User: The target is a bacterial phage-related protein.

Target sequence: MKWSITFYNVNVQQEIRSWPVGIHADFLRLVQLLEEFGMDLRMPHSRAMGKGLFELRCKGSEGIGRAFYCTVKGQNIVILHSFIKKTQETPAKELRTAQKRLKEVKNG

Starting nanobody, numbered sequentially: QVQLQESGGGLVQAGGSLRLSCTTSGFTFSRYFMSWFRQAPGEEREFVGEISGSGGITRYADSVKGRFTISRDNAKNTFYLQMNSLKTEDTAVYYCARPNLKSVYFYLPEGYDPWGQGTQVTVSS

This is the structural model for those sequences.
């Protein structure tokens, strides 16, 4: 049983397409796992962020990428926001963007 | 209406070179990665390469690395595939394609919409 995965908008897709090669390749691998396991995907691949928000944890030799996602009805996953982690601290703005988009997708 | 049109295909001897063009309209071309695919007889369409909206990032299938180069001219809404050191196994219909807005299927035909109509490249020995 496979989950359907889409991006919130074209900008999220273009951002991830622009990721360094190793991080980009890890995203493609992790998306296959996400299609298979959906909500059952766990650390180290995914982390629950609370309130229905999840974090896909991509990494390569160039660094670390994060893709926030949620589930919606009918075994559908929406990738809401992405960024490359440039410091050890996760910028609060990235989380806020993902949370705002989560609310839009769940309420719309 | 979004349109893509390939040109520049033809017959070329092995070891030769050919340059394809894809002219686009109906969307903000400079904001999109654009891709080349090819389809040999009896095969599925396969990814050849892509270029970012600014042109700063290019990626290629292993089978064409070092031989093919993608470039773009955003003022002309056009991007190009320069094919050097052509081999008979490069014989195919070549397509340009734009990524589907929401698809996660990078480098697979399902992840692209729209497509051009294709241009034939035939490499003879």
């Amino acid at each position: 049983m496979k989950w359907s995965i889409t991006f919130y908008n074209v900008n999220v897709q273009q951002e991830i397409r622009s990721w360094p090669v190793g991080i980009h390749a890890d995203f493609l691998r992790l998306v296959q796992l996400l299609e298979e396991f959906g909500m059952d995907l766990r650390m180290p691949h995914s982390r629950a962020m609370g309130k229905g928000l999840f974090e896909l944890r991509c990494k390569g030799s160039e660094g670390i990428g994060r893709a926030f996602y949620c589930t919606v009805k009918g075994q559908n996953i929406v990738i809401l926001h992405s960024f490359i982690k440039k410091t050890q601290e996760t910028p609060a703005k990235e989380l806020r963007t993902a949370q705002k988009r989560l609310k839009e997708v769940k309420n719309g | 209406q979004v349109q893509l049109q390939e040109s520049g295909g033809g017959l070329v001897q092995a070891g030769g070179s050919l340059r394809l063009s894809c002219t686009t309209s109906g969307f903000t071309f400079s904001r999109y990665f654009m891709s080349w695919f090819r389809q040999a007889p009896g095969e599925e369409r396969e990814f050849v390469g892509e270029i970012s909206g600014s042109g700063g990032i290019t990626r290629y299938a292993d089978s064409v690395k070092g031989r093919f180069t993608i470039s773009r001219d955003n003022a002309k809404n056009t991007f190009y595939l320069q094919m050097n050191s052509l081999k008979t196994e490069d014989t195919a219909v070549y397509y340009c394609a734009r990524p589907n807005l929401k698809s996660v299927y990078f480098y697979l035909p399902e992840g692209y919409d729209p497509w051009g109509q294709g241009t034939q490249v035939t490499v003879s020995s």

Reply: All structures and effects on binding here are a model's predictions, plausible but not measured.

User: The first trial pairs p.Phe106Tyr with p.Tyr112His in the binder's CDR3. What happens?

Reply: Phe106 nestles among target Phe7, Gln13, Ile16, Arg17, His24, Phe27 and Leu28, while Tyr112 grazes target Arg17. The pair is strongly disfavored by the calculation and is dropped. No reliable binding mode emerges. An added hydroxyl may fit poorly in this largely hydrophobic pocket, though either replacement could be responsible.

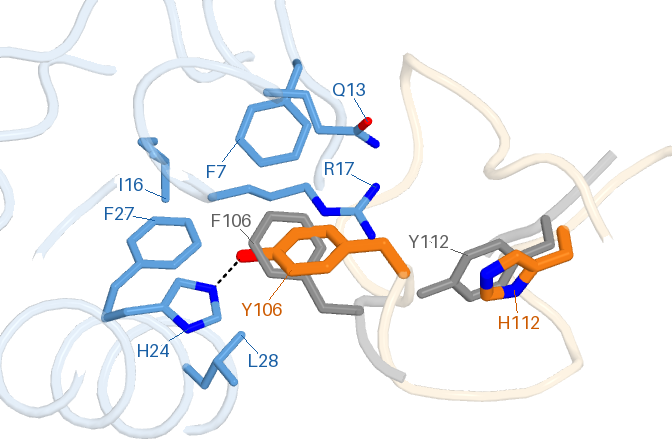
Replacements p.Phe106Tyr and p.Tyr112His, with old side chains gray, new ones orange, and target residues, including Phe7, Arg17 and Phe27, blue. Here and below, any dashes link polar atoms that lie close in one sampled model; only those that persist from model to model count as bonds in the text.

User: What about p.Arg59Tyr with p.Phe106Asn?

Reply: Arg59, in CDR2, hydrogen-bonds to the backbone of target Arg17 and Trp19 and touches His24; Phe106 fills the pocket. This is predicted to be very damaging, and the binder cannot be placed with confidence. Small, polar asparagine probably leaves the pocket underfilled, but its effect is not isolated.

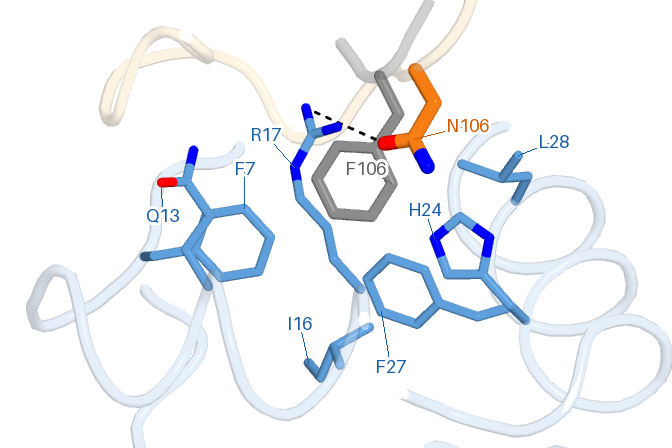
Replacement p.Phe106Asn among target Phe7, His24 and Phe27.

User: And p.Arg31Gly with p.Pro99Leu?

Reply: Arg31 in CDR1 brushes target Gln14, and Pro99 in CDR3 rests against target Arg17. The modelled interaction gets much weaker, with no dependable complex. Losing proline or gaining glycine could loosen the loops.

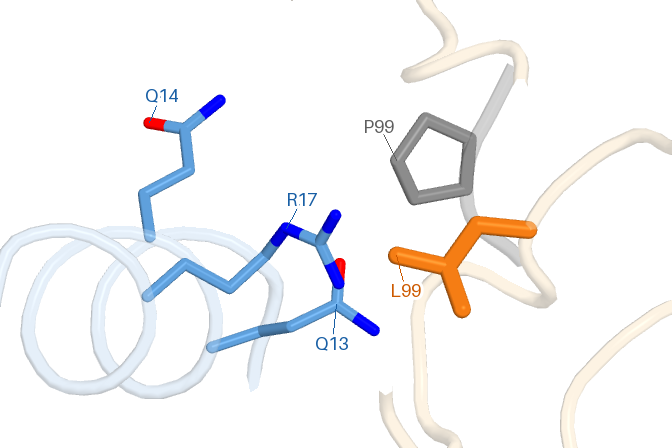
Replacement p.Pro99Leu near target Gln13, Gln14 and Arg17.

User: What does p.Phe106His do alone?

Reply: It replaces the phenyl ring in the pocket and is predicted to be tolerated, with no gain, so the parent sequence stays. His106 hydrogen-bonds to target Arg17 and His24 and touches Leu28, while binder Tyr107 loses target His24. A flat ring with new polar bonds may offset the lost hydrophobic packing.

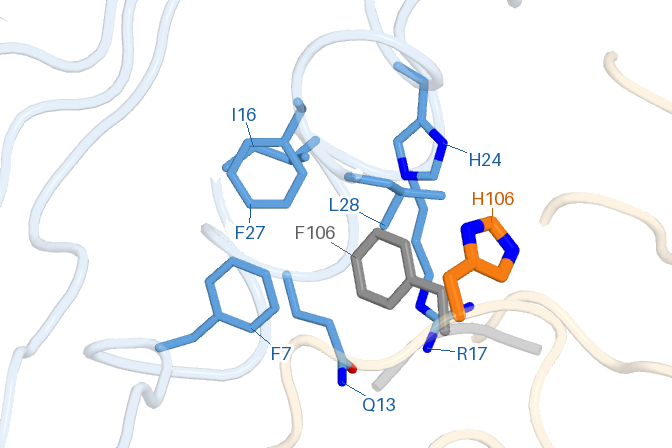
Replacement p.Phe106His with target Arg17, His24 and Leu28.

User: How about p.Ser103Thr with p.Tyr105Arg?

Reply: In CDR3, the Ser103 backbone hydrogen-bonds to target Gln13, and Tyr105 leans on and hydrogen-bonds to target Glu35. The calculation favors the pair, which becomes the parent sequence. Arg105 forms a salt bridge with Glu35, Thr103 makes only glancing contact, and binder Leu101 gains a backbone bond to target Phe7. The charge pairing plausibly outweighs repulsion from nearby target Lys2, though this trial cannot separate the replacements.

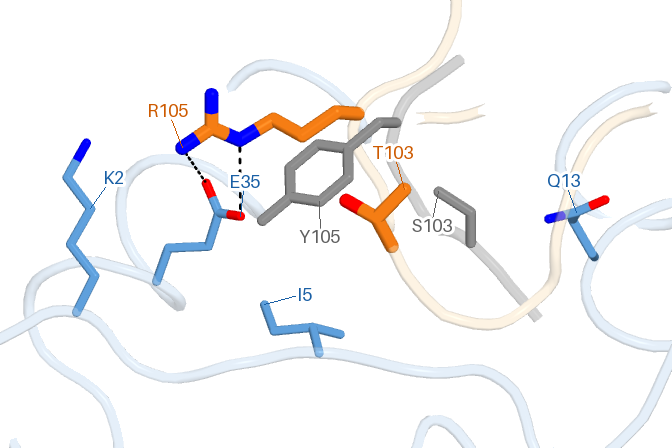
Replacements p.Tyr105Arg and p.Ser103Thr with target Lys2, Gln13 and Glu35.

User: What happens with p.Arg105Tyr?

Reply: Arg105 pairs with target Glu35. The reversal is expected to reduce affinity, so arginine stays. Tyrosine recovers its hydrogen bond to Glu35 but offers no charge. Since Thr103 is unchanged, this suggests that the salt bridge itself helps.

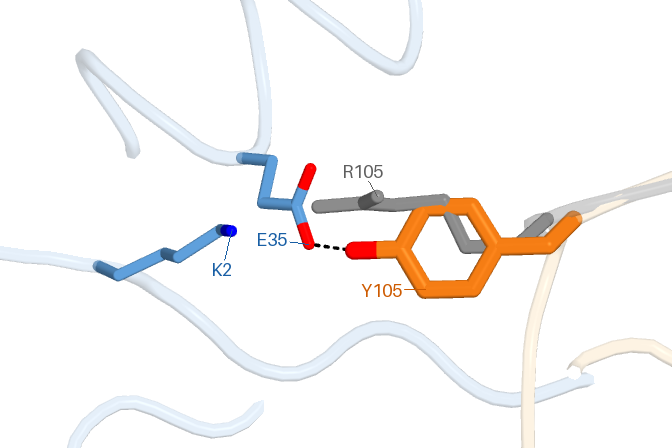
Replacement p.Arg105Tyr beside target Lys2 and Glu35.

User: And p.Arg105Lys?

Reply: Arg105 bridges to target Glu35, close to target Lys2. With lysine the modelled interaction is about the same, and the parent sequence stands. The salt bridge persists, so either positive side chain seems to serve.

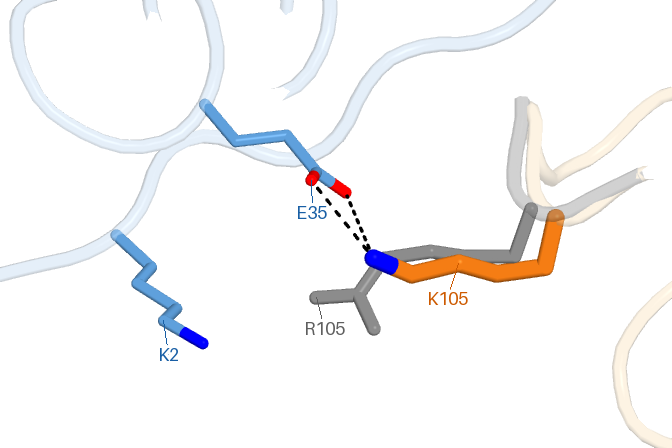
Replacement p.Arg105Lys beside target Lys2 and Glu35.

User: What does p.Glu50Asp do?

Reply: Glu50 in CDR2 forms a salt bridge with target Arg17. Shortening it is expected to enhance affinity, and Asp50 joins the parent sequence. The bridge remains, binder Tyr112 gains a hydrogen bond to Arg17, and binder Phe106 regains target Ile16, although binder Arg59 loses its bond to target Trp19. The shorter acid may hold Arg17 in a position that better suits its neighbors.

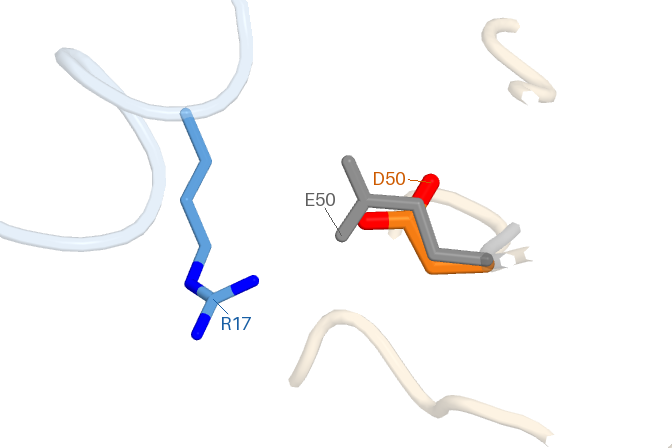
Replacement p.Glu50Asp with target Arg17.

User: How does p.Arg59Ser fare?

Reply: Arg59 reaches the backbone of target Arg17. Serine is strongly disfavored by the calculation. It still hydrogen-bonds to Arg17, which now engages binder Tyr107 and loses binder Pro99 and Tyr112. The short side chain may allow a less favorable arrangement around that target arginine.

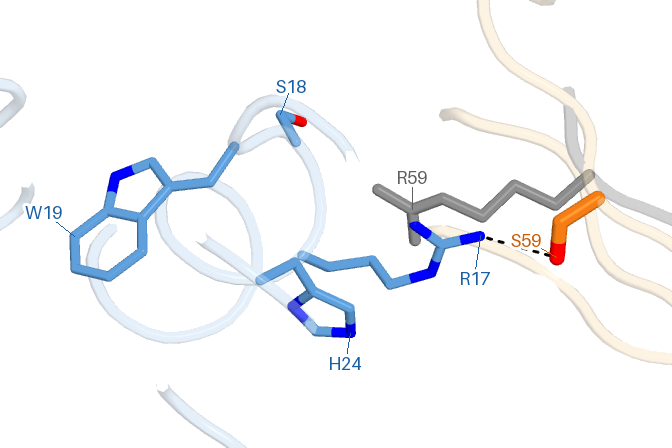
Replacement p.Arg59Ser near target Arg17, Trp19 and His24.

User: What about p.Tyr32Trp with p.Thr103Ser?

Reply: Tyr32 in CDR1 lies against target Val10, and Thr103 skims target Ile5, Phe7 and Gln13. The modelled interaction gets stronger, and both enter the parent sequence. Each new residue keeps the same partners, while binder Lys102 gains contact with target Thr6. The larger ring may cover Val10 better, but neither replacement can take the credit alone.

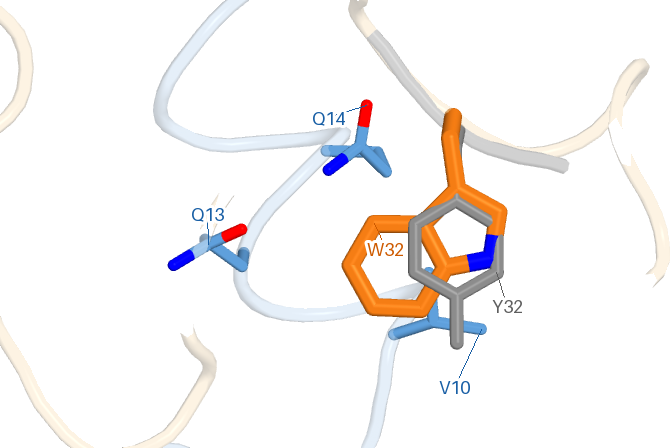
Replacement p.Tyr32Trp near target Val10, Gln13 and Gln14.

User: And p.Phe33Asn with p.Arg105Lys?

Reply: Phe33 in CDR1 covers target Gln14, Arg17 and Ser18, with a backbone bond to Gln14; Arg105 pairs with target Glu35. The combination is predicted to be damaging. Asn33 retains only Arg17, whereas Lys105 keeps the salt bridge. Since lysine alone is tolerated in an earlier trial, the missing ring is the likelier cause.

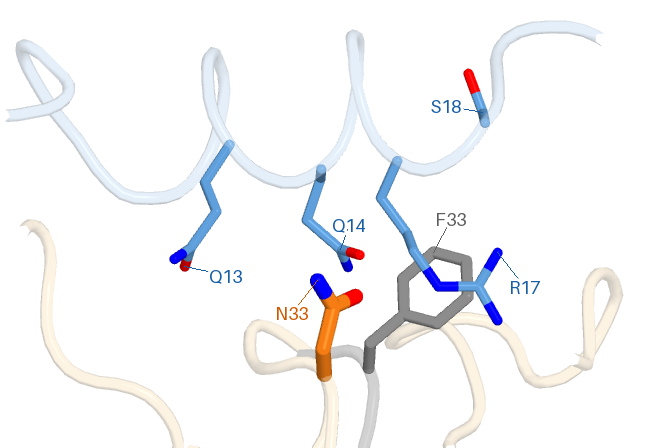
Replacement p.Phe33Asn with target Gln14, Arg17 and Ser18.

User: What does p.Arg105Tyr do in the current parent sequence?

Reply: Arg105 still bridges to target Glu35, and the calculation again disfavors tyrosine. It touches target Leu28 and hydrogen-bonds to Glu35 and the Gln32 backbone, but binder Asp50 and Arg59 lose their bonds to target Arg17. Broader contact apparently fails to repay the lost charge pairs.

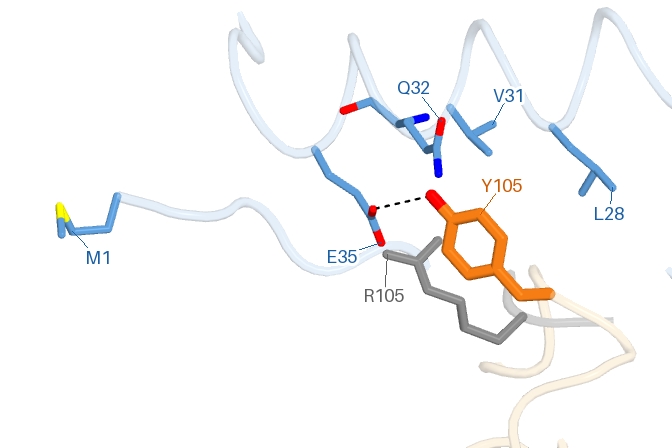
Replacement p.Arg105Tyr with target Leu28, Gln32 and Glu35.

User: How about p.Phe33Arg?

Reply: Phe33 lies across the target helix at Gln14, Arg17 and Ser18. Arginine is expected to reduce affinity sharply, and no convincing complex forms. It probably sacrifices ring packing while putting positive charge beside target Arg17.

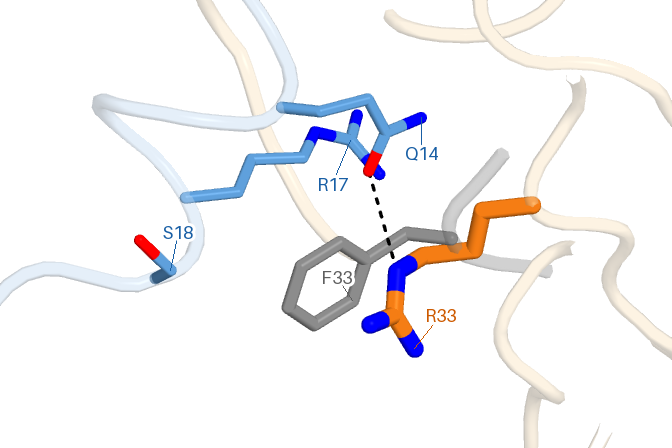
Replacement p.Phe33Arg with target Gln14, Arg17 and Ser18.

User: What happens with p.Arg31Gln and p.Arg59Lys?

Reply: Arg31 now touches target Val10, and Arg59 bonds to the backbone of target Arg17. Predicted affinity is essentially unchanged, so the parent sequence stays. Gln31 keeps the Val10 contact, while Lys59 hardly reaches Arg17. Set beside the serine result, this hints that length or charge at binder position 59 matters more than that particular bond.

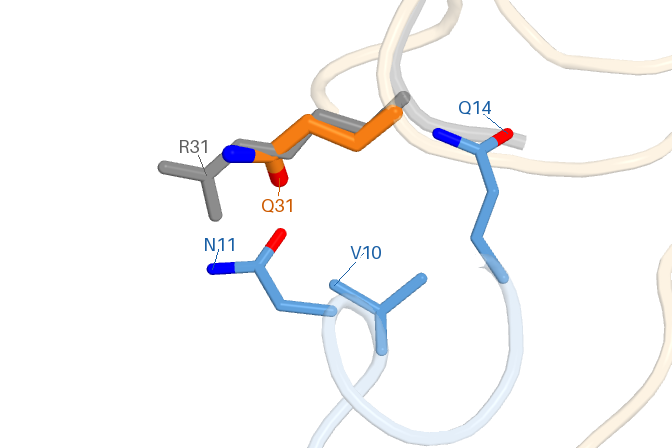
Replacement p.Arg31Gln near target Val10, Asn11 and Gln14.

User: And p.Val104Gln?

Reply: Val104 in CDR3 sits against target Ile5, Phe7 and Val31. The modelled interaction gets far weaker. Gln104 leaves that patch and only brushes target Leu28, probably because a longer, polar side chain suits the hydrophobic surface poorly.

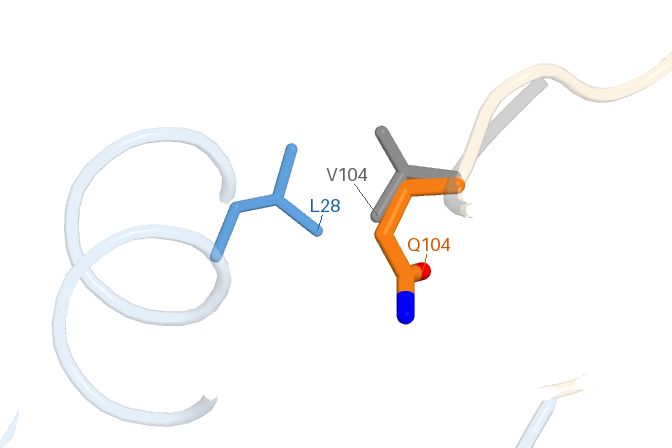
Replacement p.Val104Gln near target Leu28, with the old binder laid onto the new pose.

User: What about p.Phe106Val with p.Gly111Arg?

Reply: Phe106 occupies the pocket, and Gly111, also in CDR3, just reaches target Arg17. The calculation heavily disfavors the pair and finds no trustworthy placement. Valine may be too short for the pocket, and the new arginine could crowd or repel Arg17.

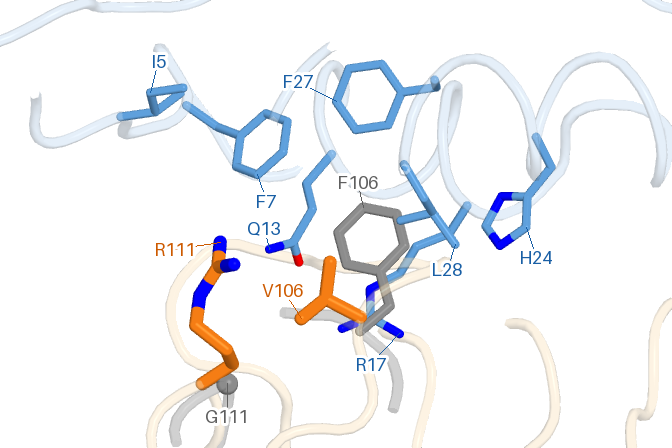
Replacements p.Phe106Val and p.Gly111Arg, laid onto the parent sequence's pose, with target Phe7, Arg17 and Phe27.

User: How do p.Trp32Tyr and p.Phe106Met fare?

Reply: Trp32 covers target Val10, and Phe106 spans the pocket. Together the replacements are predicted to be severely damaging. Tyr32 keeps Val10, but Met106 touches only target Arg17 and His24. A flexible chain seems a poor substitute for the ring, although losing tryptophan may contribute.

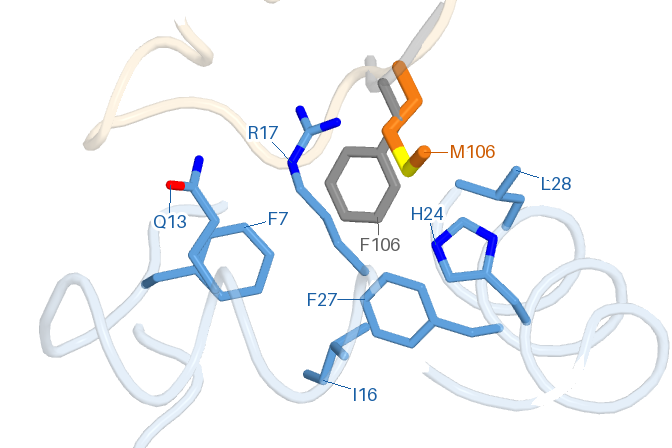
Replacement p.Phe106Met among target Phe7, Arg17, His24 and Phe27.

User: And p.Trp32Leu with p.Pro99Trp?

Reply: Trp32 rests on target Val10, and Pro99 on target Arg17. This is expected to reduce affinity greatly, and the binder's position becomes uncertain. Bulky tryptophan may distort CDR3 beside Arg17, while leucine may cover Val10 less well; the effects cannot be separated.

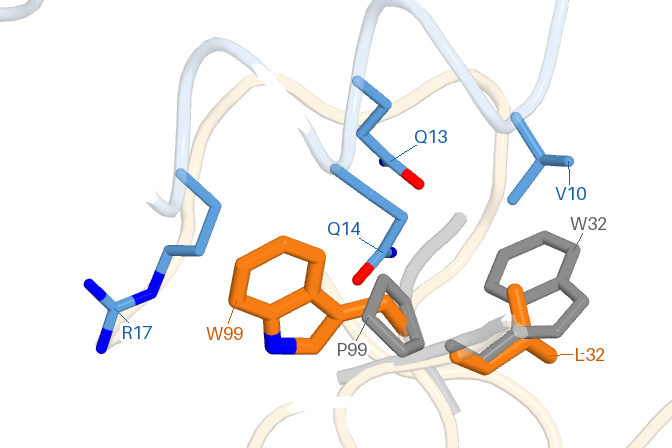
Replacements p.Pro99Trp and p.Trp32Leu with target Val10, Gln14 and Arg17.

User: Which design ranks highest, and what does this target want from a binder?

Reply: The best design carries p.Tyr32Trp, p.Glu50Asp and p.Tyr105Arg, with position 103 back to serine. The calculation strongly favors it over the start and models its interface with confidence.

Its sequence is: QVQLQESGGGLVQAGGSLRLSCTTSGFTFSRWFMSWFRQAPGEEREFVGDISGSGGITRYADSVKGRFTISRDNAKNTFYLQMNSLKTEDTAVYYCARPNLKSVRFYLPEGYDPWGQGTQVTVSS

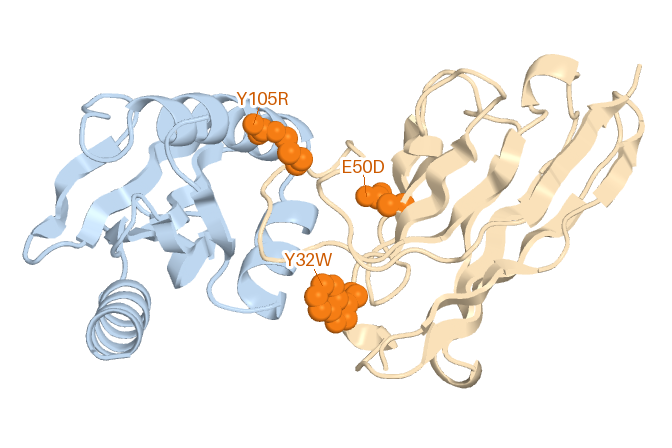
The whole complex, with the target pale blue, the binder pale orange, and side chains that differ from the start as orange spheres.

The predictions favor a CDR3 that puts a flat ring at position 106, phenylalanine or histidine, into the pocket by target Arg17, His24 and Leu28. Next to it, they favor compact, hydrophobic Val104 on target Ile5, Phe7 and Val31, and a positive residue at binder position 105 facing target Glu35.

Around target Arg17, they favor the binder's short acid Asp50, aromatic Phe33 and a long, positive side chain at 59. Binder Trp32 over target Val10 and binder Pro99 also look worth keeping, though that evidence comes from paired replacements.

The calculations argue against glutamine at binder position 104, serine at 59, tyrosine at 105 and loss of the ring at 33. Paired trials also caution against bulk at 99 and against tyrosine or nonaromatic side chains at 106.